Q: The target is a CoA-binding domain-containing protein from Flavobacteriaceae: MASKKTLVLGASLKSNRYSNLAINKLVSFNHDVVAIGLREGVVSGVKIETDVIDFEYIDTVTLYLNPTRQEQYYKYIVNLNPRRVIFNPGTENPEFYKILRQANIDMEVACTLVLLSTNQY

The starting binder is a nanobody, numbered sequentially: QLQLVESGGGLVQAGGSLRLSCTASGSTDVMGWFRQGPGKEREFVAVILSKIDKTYYVDSVKGRFTISRDNAKNTLYLQMNSLKSEDTAVYYCAAIEYDDEGDEMYWGKGTRVTVSS

This is the structural model for those sequences.
Amino acid sequence: MASKKTLVLGASLKSNRYSNLAINKLVSFNHDVVAIGLREGVVSGVKIETDVIDFEYIDTVTLYLNPTRQEQYYKYIVNLNPRRVIFNPGTENPEFYKILRQANIDMEVACTLVLLSTNQY
Amino acid sequence: QLQLVESGGGLVQAGGSLRLSCTASGSTDVMGWFRQGPGKEREFVAVILSKIDKTYYVDSVKGRFTISRDNAKNTLYLQMNSLKSEDTAVYYCAAIEYDDEGDEMYWGKGTRVTVSS
Repeated sequence: MASKKTLVLGASLKSNRYSNLAINKLVSFNHDVVAIGLREGVVSGVKIETDVIDFEYIDTVTLYLNPTRQEQYYKYIVNLNPRRVIFNPGTENPEFYKILRQANIDMEVACTLVLLSTNQY
Repeated sequence: QLQLVESGGGLVQAGGSLRLSCTASGSTDVMGWFRQGPGKEREFVAVILSKIDKTYYVDSVKGRFTISRDNAKNTLYLQMNSLKSEDTAVYYCAAIEYDDEGDEMYWGKGTRVTVSS
């Protein structure tokens, strides 16, 4: 199974958080993972960065931020030029769908944990 | 703080059914069920987004489990049919909110489900 370099945006150090579970699952499936969140730390060997970093070769951005918090990242995510952006439950954002469509970036309304568990990631 | 209280767990034979309930102390948009089997990490089972009535399931429960919600009662349900021994776990109700740190999860105390053969 090919690795899909993934940015987890809205990452958390707390082991019972949705984004934390996602990082663990992504790593267990041998994906390269980078993460951005508010608190610096490490989850399953992945460092959580507190500032935007110009990561290269991001295949997938998976969002764990509400639409209001997504606004500051629109330009950043478009500049990363991923193949797709995944909107997890509670993060759906029609305004951002339009921006992604104009930038020819795929958007997917899905649960990352489900995609991984069903081999559809 | 949002409070979540689960009920409906118990002992059931394989092939049987149970209905879990979770009552929330307030309104929230995203609720779900997670479970933790013996010696395993907590895993995703199902989630419902109440605003657009959209549901997601882990593949192992599709067609057997149905998540639903009564918004008037702030109550989340999980109908579990055709139960298997691998469904044995403590089932946790969760509410998922997104804040400055990303996601925030509120958890209930859990309700135990034991499926015997």

All structures and outcomes here come from computation rather than experiment.

Binder Ile96, in the CDR3 loop, rests against target Tyr18. Which direction does predicted affinity move with I96Y?

A: Downward. The mutant has no reliable placement on the target; tyrosine may be too bulky here.

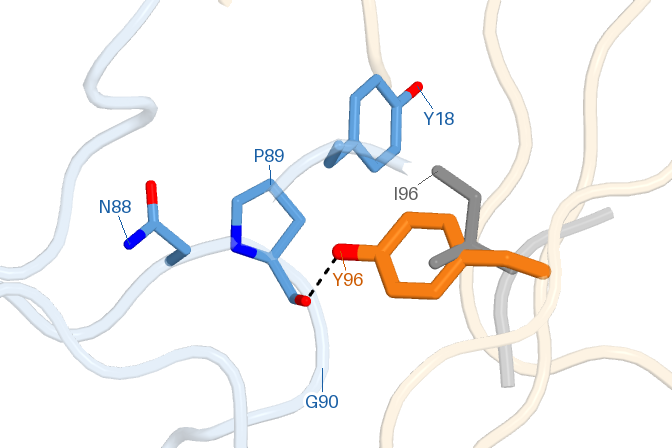
I96Y near target Tyr18 and Pro89, with the old side chain gray, the new orange and target residues blue. Each close-up shows one of several predicted models, with close polar atoms joined by dashes; some don't hold up in repeat predictions, and the text doesn't count them.

Q: In CDR3, Glu101 touches target Leu38 and forms a salt bridge with Arg39, while binder Glu104 pairs with target Arg17. Does E101S with E104D improve predicted affinity?

A: No, it drops, and no dependable bound structure emerges. Disrupted charge pairing is plausible, but neither mutation can be singled out.

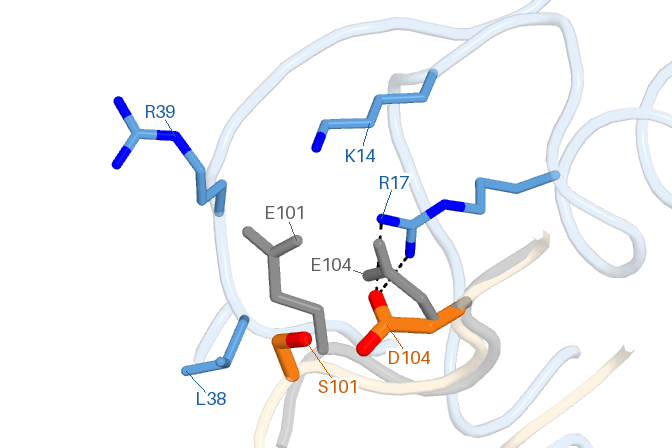
E101S and E104D near target Lys14, Arg17, Leu38 and Arg39.

Q: Binder Asp103 hydrogen-bonds to target Arg17, Tyr18 and Ser19. Is it true that D103M would leave modelled binding unaffected?

A: No, it would drop. The new contacts are uncertain, but methionine probably cannot replace the carboxylate's hydrogen bonds.

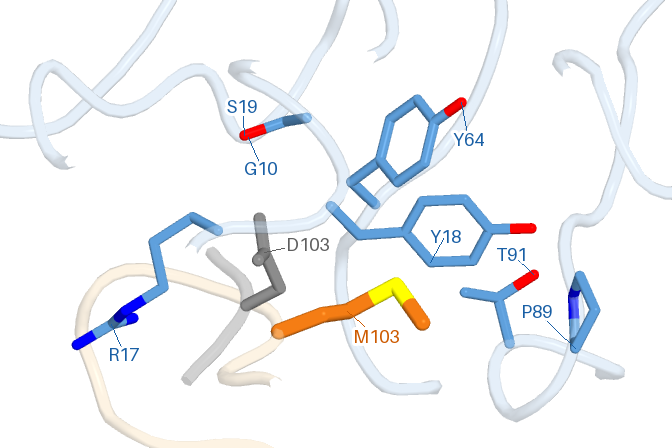
D103M beside target Arg17, Tyr18 and Ser19.

Q: Leu49, in CDR2, only grazes target Gly90 and Glu92. Which direction does predicted binding move with L49S?

A: Sharply upward, making this mutant the incumbent, the design that further mutations build on. Ser49 merely brushes target Glu92, but binder Ile52 now lies against that residue, and binder Asp29 approaches it despite their like charges. A small polar side chain may let the loop settle closer.

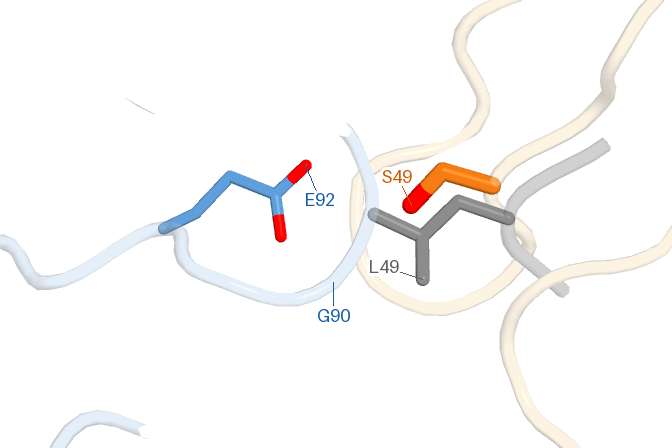
L49S beside target Gly90 and Glu92.

Q: Binder Ile96 contacts target Tyr18, while binder Asp99 has no stable partner. Would I96E with D99E hurt the predicted grip?

A: No, it would improve it, and both mutations enter the incumbent. Glu96 keeps touching target Tyr18, hydrogen-bonds to its backbone and forms a salt bridge with Arg17. Binder Val30, Phe34 and Phe44 also gather on that tyrosine, and binder Asp29 moves clear of target Glu92. Glu99 only skims target Asn66 and Arg69, though this pair alone cannot assign credit.

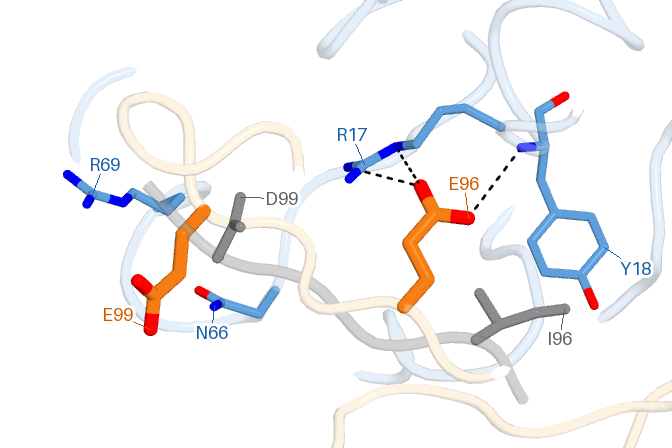
I96E and D99E with target Arg17, Tyr18, Asn66 and Arg69.

Q: Val30, in CDR1, touches target Tyr18 and Pro89, and the backbone of binder Glu104 bonds to target Arg17. Is predicted binding lost with V30A plus E104D?

A: Yes, it declines steeply. Asp104 keeps the backbone bond and gains a salt bridge to target Lys14, but binder Ala30 and Phe44 lose target Tyr18. Thinner packing around that ring may be responsible, although the two effects are not separated.

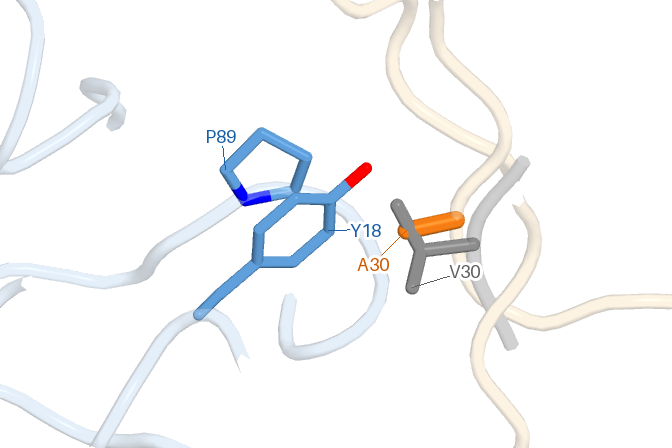
V30A beside target Tyr18 and Pro89.

Q: Asp29, in CDR1, lightly touches target Asn66 and Gly90. Which direction does computed affinity move with D29N?

A: Far downward. Asn29 has no lasting contact, binder Lys51 leaves target Pro67 and Gly90, and binder Phe44 leaves target Tyr18. The negative charge may help position the neighbouring binder loop.

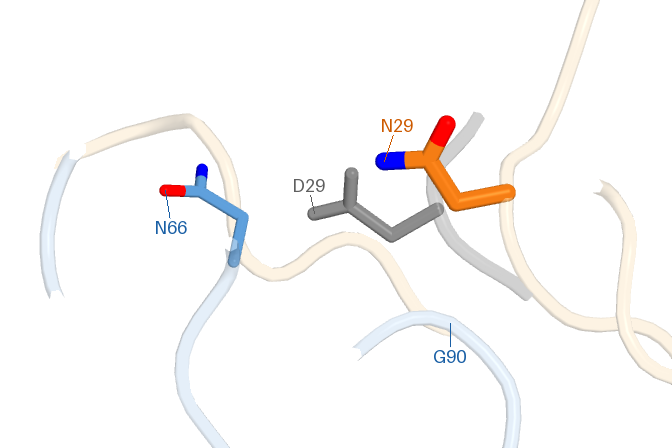
D29N near target Asn66 and Gly90.

Q: In the binder's framework, Gly32 just reaches target Tyr18, and Tyr56 lies across target Pro89, Ala110 and Cys111. Does G32I with Y56I improve predicted affinity?

A: No, it drops greatly, leaving no trustworthy bound arrangement. Crowding at position 32, loss of the ring at 56, or both could explain it.

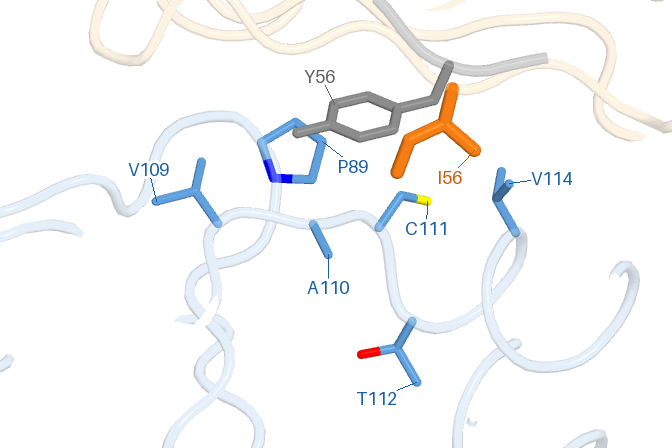
Y56I overlaid on the earlier design's pose, near target Pro89, Ala110 and Cys111.

Q: Ile52, in CDR2, leans on target Glu92. Is it true that I52H would leave predicted binding unaffected?

A: No, it would fall sharply. His52 still meets target Glu92, but binder Lys51 loses target Pro67 and Gly90. The flat, more polar ring perhaps shifts the loop.

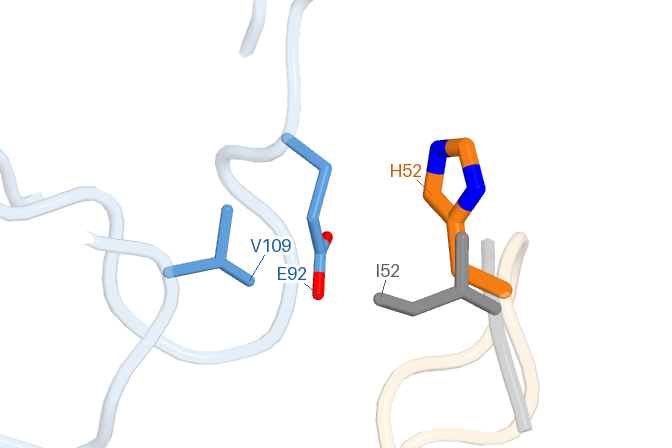
I52H near target Glu92 and Val109.

Q: Binder Val47, just before CDR2, sits against target Tyr18 and Pro89. Which direction does modelled binding move with V47F?

A: Steeply downward. Phe47 trades target Pro89 for Cys111, while binder Phe44 loses target Tyr18 and picks up Leu113. The larger side chain seems to disturb an already snug cluster.

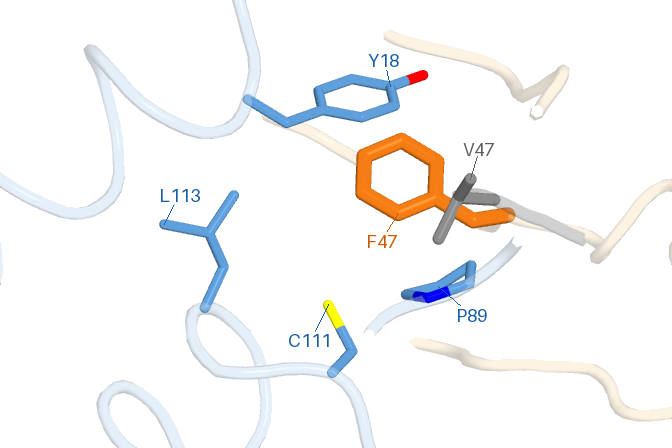
V47F among target Tyr18, Pro89, Cys111 and Leu113.

Q: Asp100, in CDR3, hardly reaches target Leu38. Would D100W hurt the predicted grip?

A: Yes, it would weaken it greatly, even though Trp100 contacts target Gly37, Leu38, Leu65, Arg69 and Tyr73. Binder Tyr98 loses its hydrogen bond to the backbone of target Pro89 and gains one to Asn66. The extra packing may come at the price of displacing CDR3.

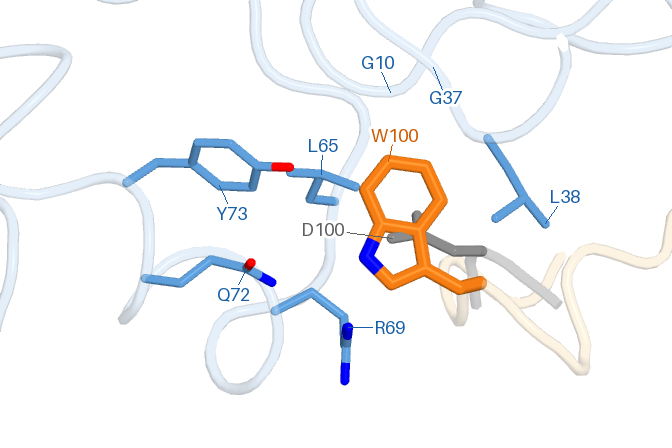
D100W among target Gly37, Leu38, Leu65, Arg69 and Tyr73.

Q: In the incumbent, Ser49 now touches target Pro89 and hydrogen-bonds to Glu92 and the Gly90 backbone. Is predicted binding lost with S49D?

A: Yes, it declines heavily. Asp49 loses both bonds and puts a negative charge beside target Glu92, while binder Lys51 and Tyr98 also lose contacts. Together with the leucine result, this suggests a site suited to something small, polar and uncharged.

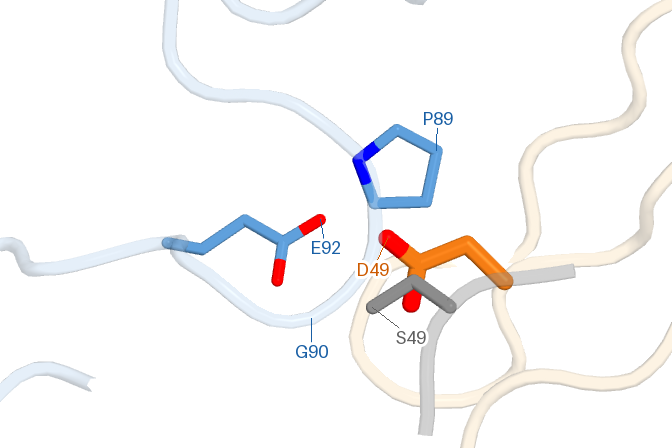
S49D beside target Pro89, Gly90 and Glu92.

Q: Binder Tyr56 covers target Pro89, Ala110 and Cys111. Which direction does expected affinity move with Y56N alone?

A: Far downward, with no convincing placement on the target. Asparagine probably cannot cover this largely nonpolar patch as an aromatic ring does.

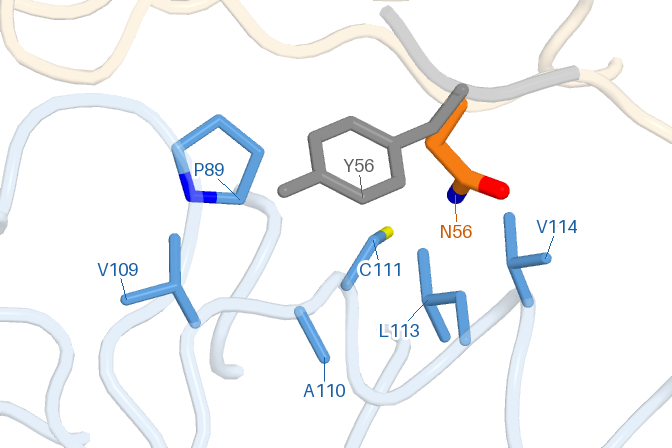
Y56N overlaid on the earlier design's pose, near target Pro89, Ala110 and Cys111.

Q: Binder Glu101 now bonds through its backbone to target Arg39. Does E101S by itself improve predicted affinity?

A: No, it drops. Ser101 loses that bond and only grazes target Leu38. Glutamate may help hold the loop near the positively charged arginine.

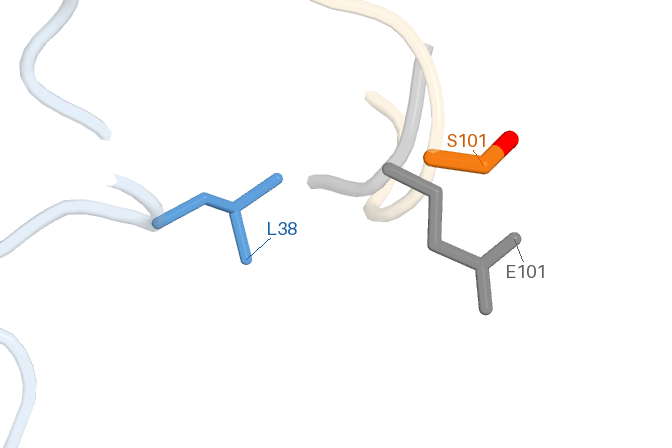
E101S beside target Leu38.

Q: Binder Glu104 makes a backbone hydrogen bond to target Arg17. Is it true that E104S would leave computed binding unaffected?

A: No, it would drop. The bond disappears, and Ser104 scarcely touches that arginine. Charge attraction may be supporting a backbone contact here too.

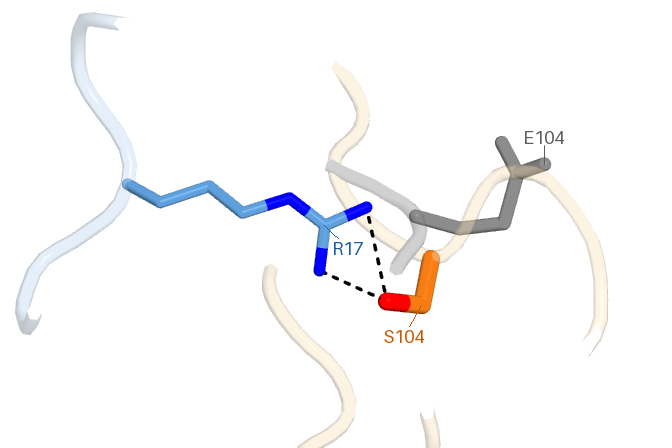
E104S beside target Arg17.

Q: Binder Glu96 pairs with target Arg17 and bonds to the Tyr18 backbone. Which direction does predicted binding move with the reversion E96I, keeping binder Glu99?

A: Downward. Ile96 touches target Tyr18 but makes neither polar link, and binder Val30, Phe34 and Phe44 all leave that ring. This isolates a contribution from Glu96, which appears to anchor the surrounding packing.

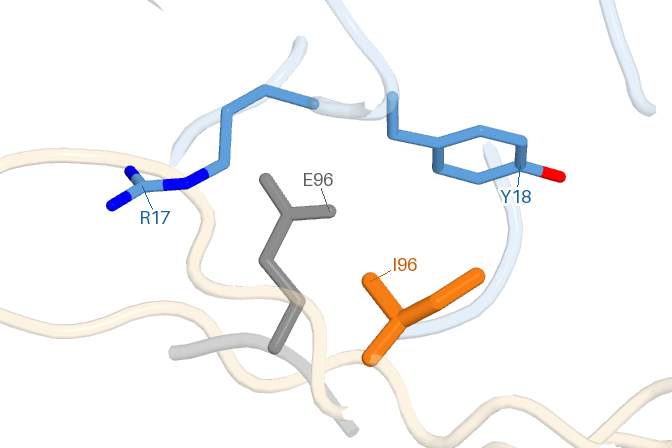
E96I beside target Arg17 and Tyr18.

Q: Lys51, in CDR2, rests on target Pro67 and Gly90. Would K51I hurt the predicted grip?

A: No, it would improve it, and this mutant becomes the incumbent. Ile51 keeps both contacts and adds target Glu92. Binder Asp29 also settles against target Asn66, and binder Glu99 against target Gly10 and Leu38. Compact nonpolar packing seems more useful here than a positive charge.

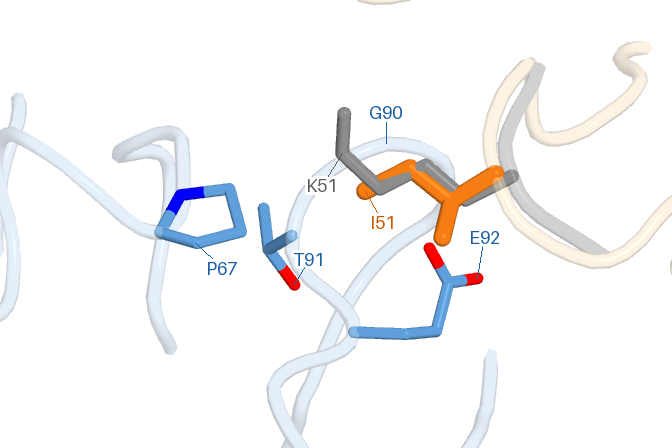
K51I among target Pro67, Gly90, Thr91 and Glu92.

Q: Which design comes out best overall?

A: The one carrying L49S, K51I, I96E and D99E, predicted to bind far better than the start, with a confidently modelled interface: QLQLVESGGGLVQAGGSLRLSCTASGSTDVMGWFRQGPGKEREFVAVISSIIDKTYYVDSVKGRFTISRDNAKNTLYLQMNSLKSEDTAVYYCAAEEYEDEGDEMYWGKGTRVTVSS

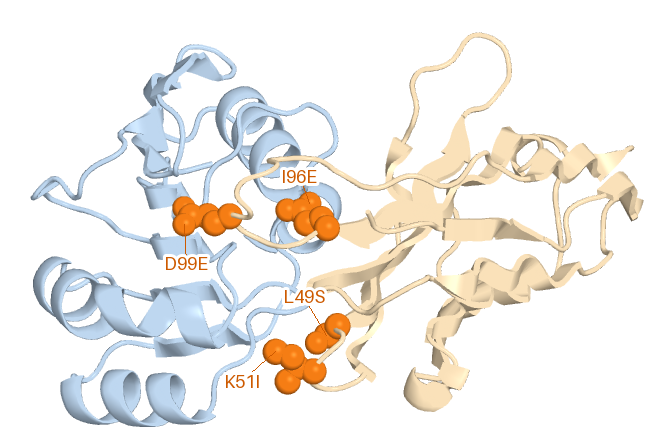
The final complex, with the target pale blue, the binder pale orange and side chains that differ from the start as orange spheres.

Q: What does this target want from a binder?

A: The predictions favor an acidic CDR3 facing target Lys14, Arg17 and Arg39, with binder Glu96, Glu101, Asp103 and Glu104 supplying salt bridges and hydrogen bonds. Around target Tyr18 and Pro89, they favor closely fitted nonpolar and aromatic side chains: binder Val30, Phe34, Phe44, Val47, Tyr56 and Tyr98. Near target Glu92, they favor a small, neutral hydrogen-bonding residue at binder position 49 and isoleucines at 51 and 52, with binder Asp29 retained beside target Asn66.

They disfavor bulky rings at binder positions 47, 96 and 100, histidine at 52, a negative charge at 49, and removing the ring at 56 or those acidic side chains. Added contacts appear to help when the existing anchors stay in place.